The starting design was a nanobody, a single antibody domain with three binding loops (CDR1 to CDR3), and the prediction could not settle where it sat on its target. That target was valyl-tRNA synthetase from Pseudomonas, possibly just one domain of it.

Target sequence: MRFNYVALAMLALISMAPSAQAKGLNKQQIEMCRWGSDIARSAQHSKLSGTTLWRARENLKARKYPRAWMPKMALGITEQTYASRSRLQPASVKKTYYDGCIRHEQARQHLGRR

Starting nanobody: QVQLVESVGGLVQPGDSLRLSCAASGPNTDFSVMAWFRQVPGKEREFVSHIFSTGSANYADSVEGRFTISRDSAKRTVYLQMNTLAPEDTAAYYCAAAYDALGFLLFPEKYDSWGQGTLVTVSS

Modelled complex:
């Protein structure tokens, strides 16, 4: 008998689940997740527009960054995005990244606040 | 289903090198990313390195410059070359893989398949 996850995933898409809430996170954690999600959106747009990974990487290396952690994070997110075969709209990739980032930060902090 | 099998780890001295391998077998091994995590008893699994199907790789800050991840797509195998090993590298090392490279890949919950783990001990 075959109940498979494909049918359940279709139902989840129909329900239009809300965005993750940022409960209990400080401003720096939220800003990091927002920034990373914007990189993910831009990388998906570049991929779908036919920009090569090499060119996308060169564009990121040419930017100036206000924080030391940003260049490595930007390169990593962009490489990850190009490795995916997903054709999702850039806004959907942004949301997927942001929601995951927020939930991870909450799980780490939850252990520290109990 | 899909199996990930790590090579045997080992007991080594500080400064030594060790190479781990992880072979994927089974019906669907078309992973977008393969990774190494490690776990010290009583602590959470921590990210060590991952490599994407495009060949790009990333490393945790603690191992960058000392460890190298690589892959052999023909053999469906990922490798971790560990150089300049130190006592703080002592851990159980786990191979992991994910079909979808979207999301937040530094964390274990994103990965779909896991190996059984192999112990690396660096004597003090």
């Amino acid at each position: 008998m075959r109940f498979n996850y494909v049918a359940l995933a279709m139902l989840a898409l129909i329900s239009m689940a809300p965005s993750a809430q940022a409960k209990g996170l400080n401003k720096q954690q939220i800003e990091m997740c927002r920034w990373g999600s914007d990189i993910a959106r831009s990388a998906q747009h570049s991929k779908l527009s036919g920009t090569t990974l090499w060119r996308a990487r060169e564009n990121l290396k040419a930017r100036k960054y206000p924080r030391a952690w940003m260049p490595k994070m930007a390169l990593g997110i962009t490489e990850q995005t190009y490795a995916s075969r997903s054709r999702l709209q850039p806004a959907s990739v942004k949301k997927t990244y942001y929601d995951g980032c927020i939930r991870h930060e909450q799980a780490r902090q939850h252990l520290g606040r109990r | 289903q899909v199996q990930l099998v790590e090579s045997v780890g080992g007991l080594v001295q500080p400064g030594d090198s060790l190479r781990l391998s992880c072979a994927a077998s089974g019906p669907n091994t078309d992973f977008s990313v393969m990774a190494w995590f490690r776990q010290v008893p009583g602590k959470e699994r921590e990210f060590v390195s991952h490599i994407f199907s495009t060949g790009s790789a990333n490393y945790a800050d603690s191992v960058e410059g000392r460890f190298t991840i690589s892959r052999d797509s023909a053999k469906r195998t990922v490798y971790l070359q560990m150089n300049t090993l130190a006592p703080e590298d002592t851990a159980a090392y786990y191979c992991a893989a994910a079909y979808d490279a979207l999301g937040f890949l530094l964390f274990p919950e994103k990965y779909d398949s896991w190996g059984q783990g192999t112990l690396v001990t660096v004597s003090s």

All structures and outcomes here were computed from models of the complex, and none was measured. Residues are numbered sequentially along each chain, not by an antibody scheme. Each step made replacements in the binder and compared the result with the reference, the best design up to that point.

## Step 1: L102I and L105D

With L102I and L105D, both in CDR3, computed binding went down. The first rearranged the branching of a hydrophobic side chain, and the second exchanged one for a negative charge. Neither design had a reliable placement on the target, so no contacts could explain the difference.

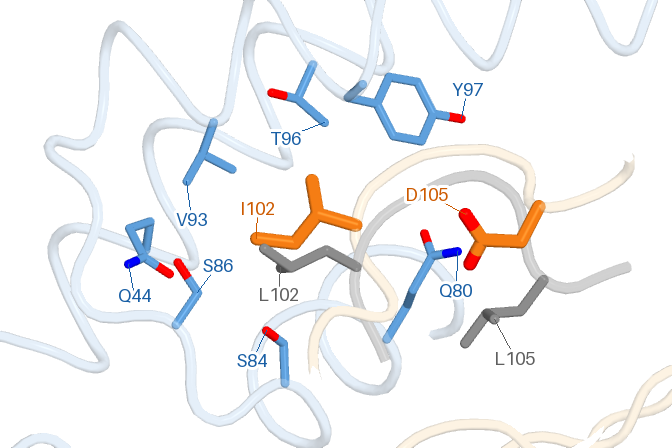
Binder replacements L102I and L105D near target Q80, S84, V93 and Y97, with old side chains in gray, new ones in orange and target residues in blue. Dashes in these pictures mark polar contacts in a single prediction; the text counts only contacts that most of the models share.

## Step 2: N58F and L102D

N58F in CDR2, paired with L102D in CDR3, scored below the reference. One loop gained an aromatic ring and the other an acid, but the binder's position remained uncertain. The start was kept.

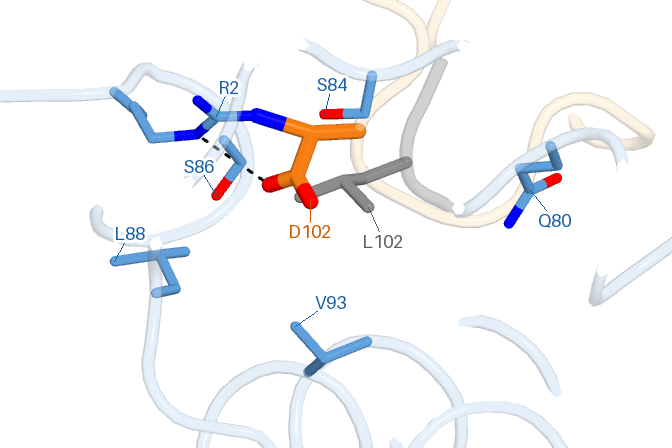
Binder L102D with target Q80, S84, S86, L88 and V93.

## Step 3: L102P and L105A

Predicted affinity fell with L102P and L105A. Proline restricts the backbone, and alanine removes most of leucine's hydrophobic surface. These CDR3 replacements again gave no dependable complex to interpret and were dropped.

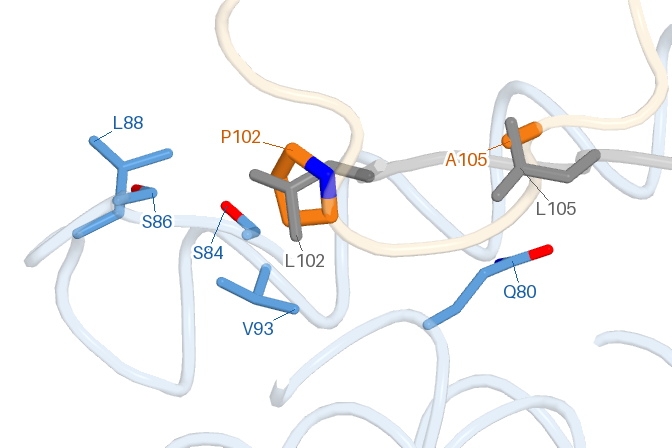
Binder L102P and L105A with target Q80, S84, S86, L88 and V93.

## Step 4: L102W

L102W, tried alone, lowered computed binding. Tryptophan kept this CDR3 position hydrophobic while making it much larger. Extra bulk was not enough to locate the binder on the target, and leucine stayed.

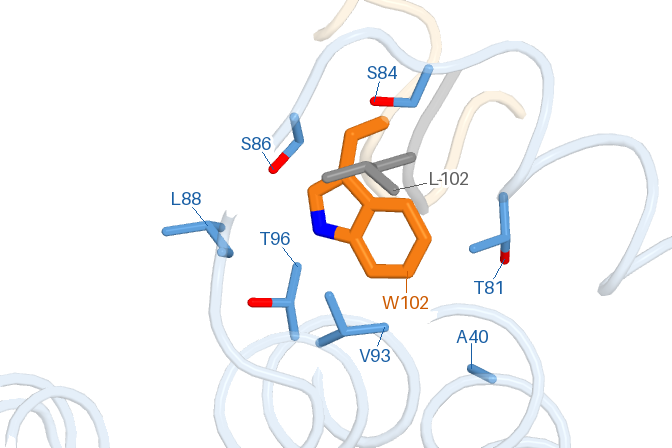
Binder L102W with target T81, S84, S86, V93 and T96.

## Step 5: D30Y and D100L

The pair D30Y and D100L scored below the reference. It removed one negative charge from CDR1 and another from CDR3. With the binding mode unresolved before and after, the cause was unclear, and both aspartates were retained.

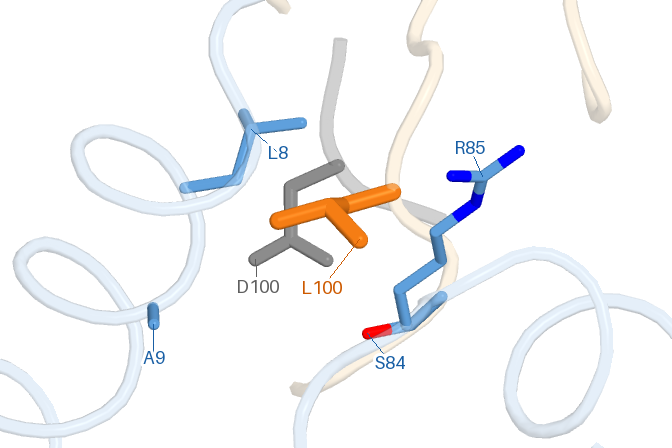
Binder D100L with target L8, A9, S84 and R85.

## Step 6: F104Y and F107Y

With F104Y and F107Y in CDR3, predicted affinity rose sharply, and this design became the reference. For the first time the binder took up a well-defined position. Its Y104 lay against target Y97, G100, C101 and H104, while its Y107 covered target G100, R103 and H104.

These target residues belong to one helix. Glycine has no side chain, so target G100 plausibly left room for both rings to lie close to it. Each replacement added only a hydroxyl, which may have suited a surface mixing polar and nonpolar groups, although neither tyrosine showed a hydrogen bond. This step did not separate their contributions.

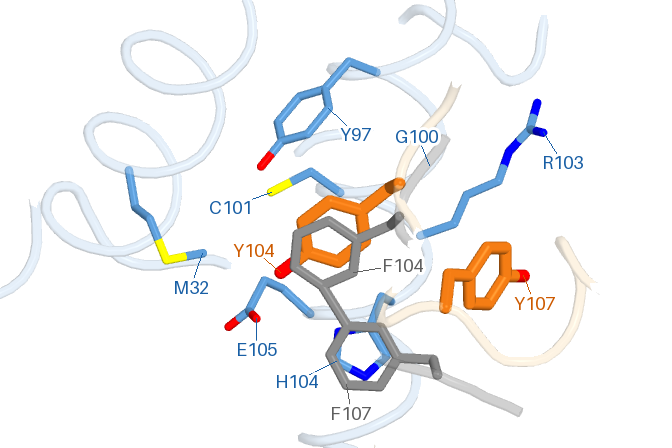
Binder F104Y and F107Y with target Y97, G100, C101, R103 and H104.

## Step 7: S32R and L106S

Computed binding went up with S32R in CDR1 and L106S in CDR3, and both were carried forward. Binder S32 had only grazed target A83 and R85. The longer arginine hydrogen-bonded to the backbone of A83 and rested against R85, despite bringing two positive charges together.

Binder L106 had made little contact with target H104, whereas S106 formed a backbone hydrogen bond to it. A smaller side chain may have let the loop approach more closely. Either replacement, or both, could have supplied the gain.

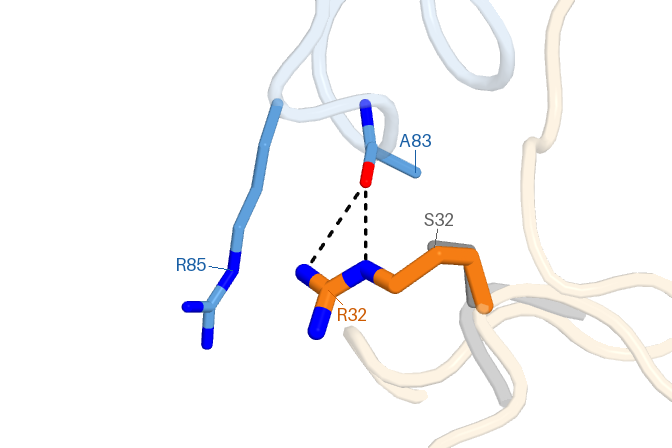
Binder S32R with target A83 and R85.

## Step 8: S56G and Y104Q

S56G and Y104Q scored far below the reference. Binder S56, in CDR2, had merely brushed target E79, while binder Y104 had packed against four residues of the target helix. Afterwards the complex had no reliable arrangement. Exchanging a broad ring for a flexible amide was the likelier cause, though glycine could also have loosened CDR2.

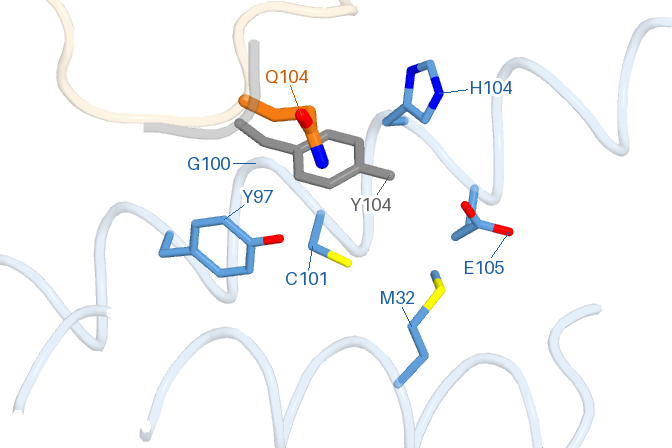
Binder Y104Q with target Y97, G100, C101 and H104.

## Step 9: Y104F

Returning to phenylalanine with Y104F made predicted affinity fall. The ring still met target Y97, G100, C101 and H104, so the contacts did not explain the loss. This single replacement did show that the prediction preferred the hydroxyl here, and tyrosine was kept.

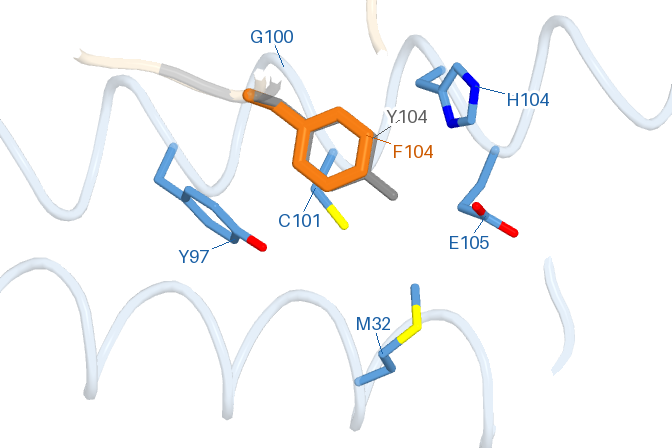
Binder Y104F with target M32, Y97, G100, C101, H104 and E105.

## Step 10: R32A and Y104F

When R32A accompanied Y104F, computed binding again went down. Binder F104 preserved the ring's contacts, but alanine in CDR1 gave up the hydrogen bond to target A83 and the packing on target R85, leaving only a faint touch on A83. Binder T54 also lost contact with A83. Since Y104F was unfavorable alone, the cost of removing the arginine remained uncertain.

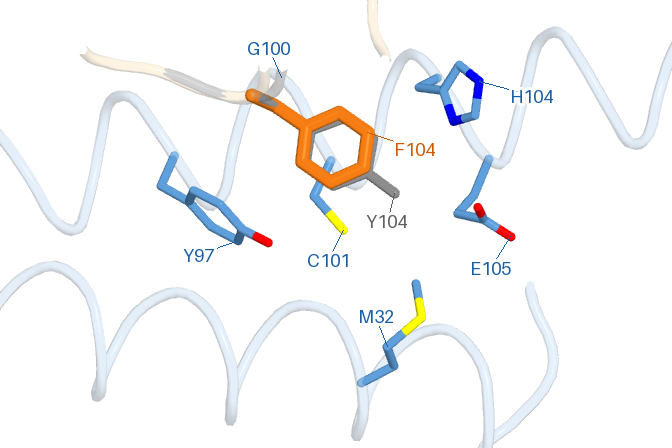
Binder Y104F with target Y97, G100, C101 and H104.

## Step 11: N58S and D100S

Predicted affinity fell steeply with N58S and D100S. In CDR2, binder N58 had been only marginally in contact with target G76, and serine found no consistent partner. In CDR3, binder D100 had hydrogen-bonded to target S84, which the shorter, neutral serine hardly reached.

The losses spread: binder T54 left target A83, binder L102 left target T81, and binder Y59 lost a backbone hydrogen bond to target K72. The aspartate may have helped align the wider interface, but it was not tested alone.

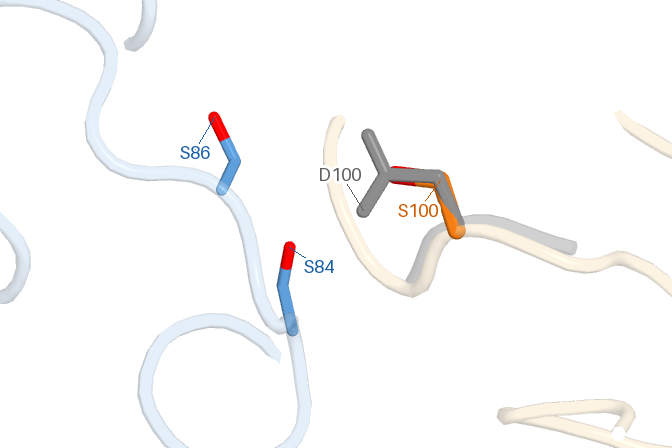
Binder D100S with target S84 and S86.

## Step 12: N58I and A101M

The combination of N58I and A101M scored far below the reference, and the binder's placement became uncertain. Binder N58 had offered little beyond its light touch on target G76. Binder A101, in CDR3, had fitted against target Q80, A83 and S84, with a backbone hydrogen bond to Q80. Methionine was probably too large for so close an approach, though the isoleucine may have contributed.

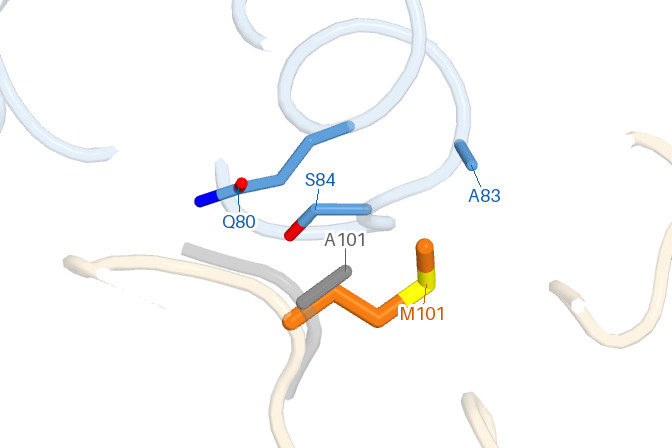
Binder A101M with target Q80, A83 and S84.

## Step 13: L102T and Y107I

L102T and Y107I sent computed binding sharply down. Binder L102 had nestled among target T81, S84, S86 and V93, and binder Y107 had covered target G100, R103 and H104. Threonine is shorter and more polar than leucine, and isoleucine lacks tyrosine's flat face. Two packing sites were probably weakened at once, and no trustworthy pose remained.

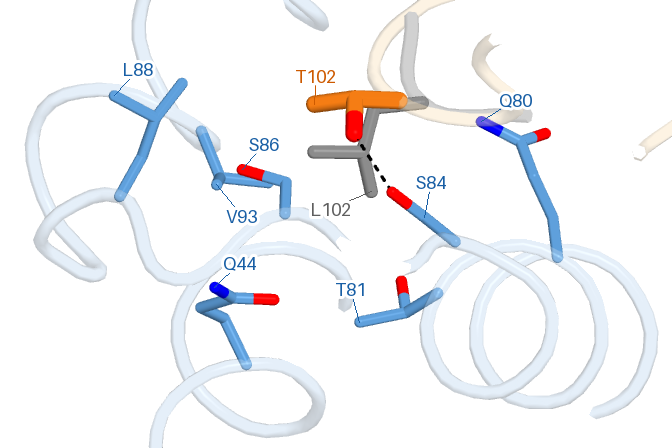
Binder L102T with target T81, S84, S86 and V93.

## Step 14: S106Y

On its own, S106Y scored below the reference. The backbone hydrogen bond to target H104 disappeared, and the new ring scarcely met that residue. Three other packing contacts went too: binder framework residue E44 with target A107, binder L102 with target T81, and binder Y107 with target G100. As with the earlier leucine, a bulky side chain seemed to keep this part of CDR3 from seating closely.

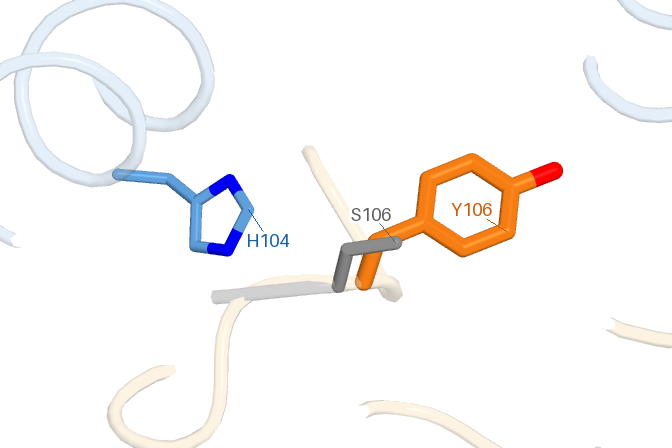
Binder S106Y with target H104.

## Step 15: D100N and Y107K

With D100N and Y107K, predicted affinity dropped a long way, and the model no longer placed the binder with confidence. Asparagine neutralized the group that had hydrogen-bonded to target S84. Lysine replaced the ring on target G100, R103 and H104 with a positive charge that R103 might have repelled. The two effects could not be separated.

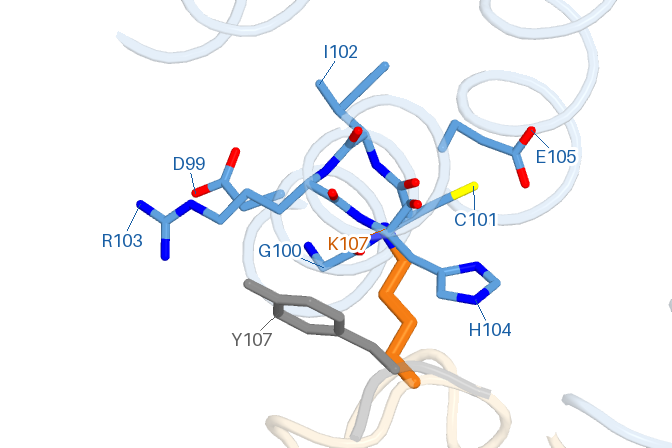
Binder Y107K, laid onto the earlier design's pose, with target G100, R103 and H104.

## Step 16: S106P

S106P raised computed binding, and the variant became the reference. Proline kept the backbone hydrogen bond to target H104, presumably through its carbonyl, since it has no backbone NH to donate. The unchanged contact did not account for the gain. One reasonable inference was that this compact, rigid residue held CDR3 in a useful shape between the two tyrosines.

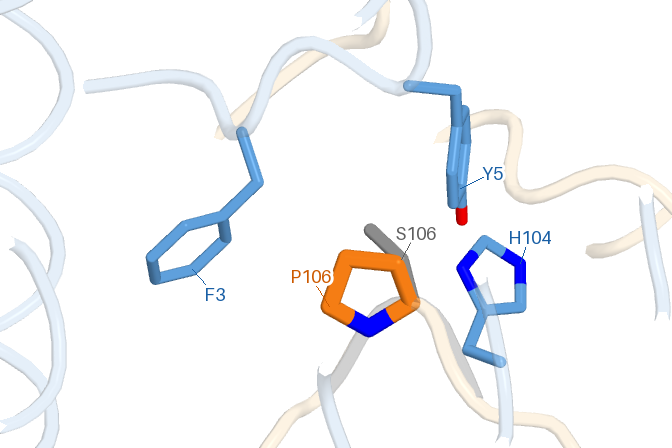
Binder S106P with target F3, Y5 and H104.

## Step 17: Y59F and Y104L

Y59F together with Y104L scored far below the reference and left the binding mode unresolved. Binder Y59, in CDR2, had no persistent target contact in this reference, which made the loss of binder Y104 the stronger suspect. Leucine was hydrophobic but presumably could not spread across target Y97, G100, C101 and H104 as either aromatic ring had.

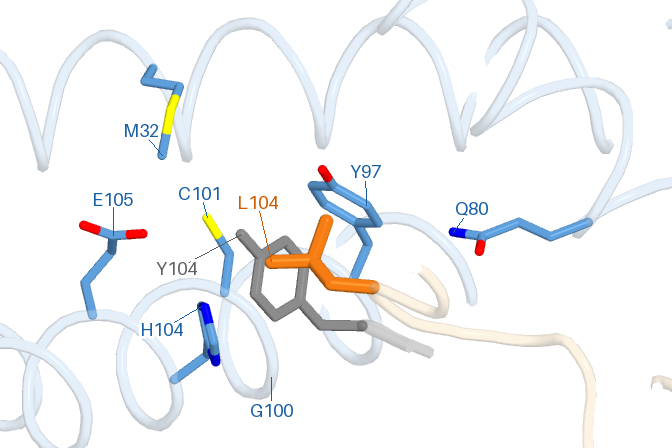
Binder Y104L with target Y97, G100, C101 and H104.

## Step 18: L102S and Y104Q

Computed binding went down heavily with L102S and Y104Q. Polar side chains replaced both the leucine packed between target T81 and V93 and the ring packed beside target Y97. No credible pose survived, consistent with a need for nonpolar surface at one or both sites.

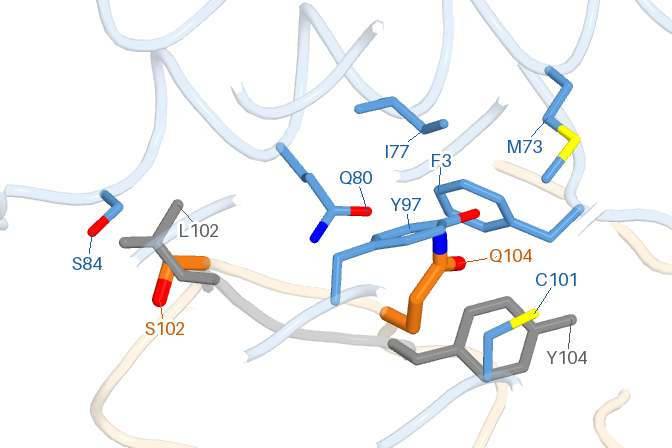
Binder L102S and Y104Q, laid onto the earlier design's pose, with target I77, Q80, S84, Y97 and C101.

## What the target favored

The best design was the one from step 16. It carried S32R, F104Y, L106P and F107Y relative to the start, scored far above it and had a confidently predicted interface.

Final nanobody: QVQLVESVGGLVQPGDSLRLSCAASGPNTDFRVMAWFRQVPGKEREFVSHIFSTGSANYADSVEGRFTISRDSAKRTVYLQMNTLAPEDTAAYYCAAAYDALGYLPYPEKYDSWGQGTLVTVSS

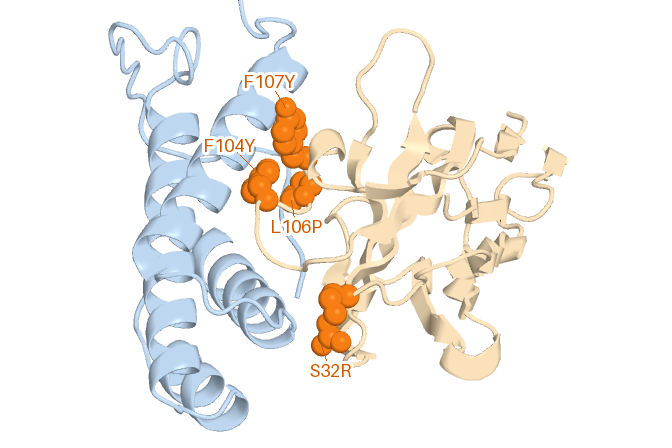
The whole final complex, with the target in pale blue, the binder in pale orange and side chains differing from the start as orange spheres.

The predictions favored an interface carried mainly by CDR3. Against the target helix running through Y97 to H104, they favored tyrosines at binder positions 104 and 107, with the evidence clearest at 104. Between them, position 106 did best with proline, compact and able to keep the backbone hydrogen bond to target H104.

Around target Q80 to S86, the preferred binder had an aspartate at 100 to hydrogen-bond with S84, a small alanine at 101 and a hydrophobic leucine at 102 reaching target V93. Binder R32 bonded to the backbone of target A83. Evidence for the aspartate, alanine and arginine came only from paired replacements.

Other contacts were modelled but never tested singly. Binder G103 and L105 engaged target Q80, and binder F52 and T54 packed on the same helix. Salt bridges joined binder D30 to target R85 and binder E64 to target K72.

The predictions argued against bulk at binder position 106 and against removing the hydroxyl at 104. Less certainly, because the replacements came in pairs, they also disfavored nonaromatic residues at 104 or 107, a long side chain at 101, a small polar one at 102 and loss of the acid at 100.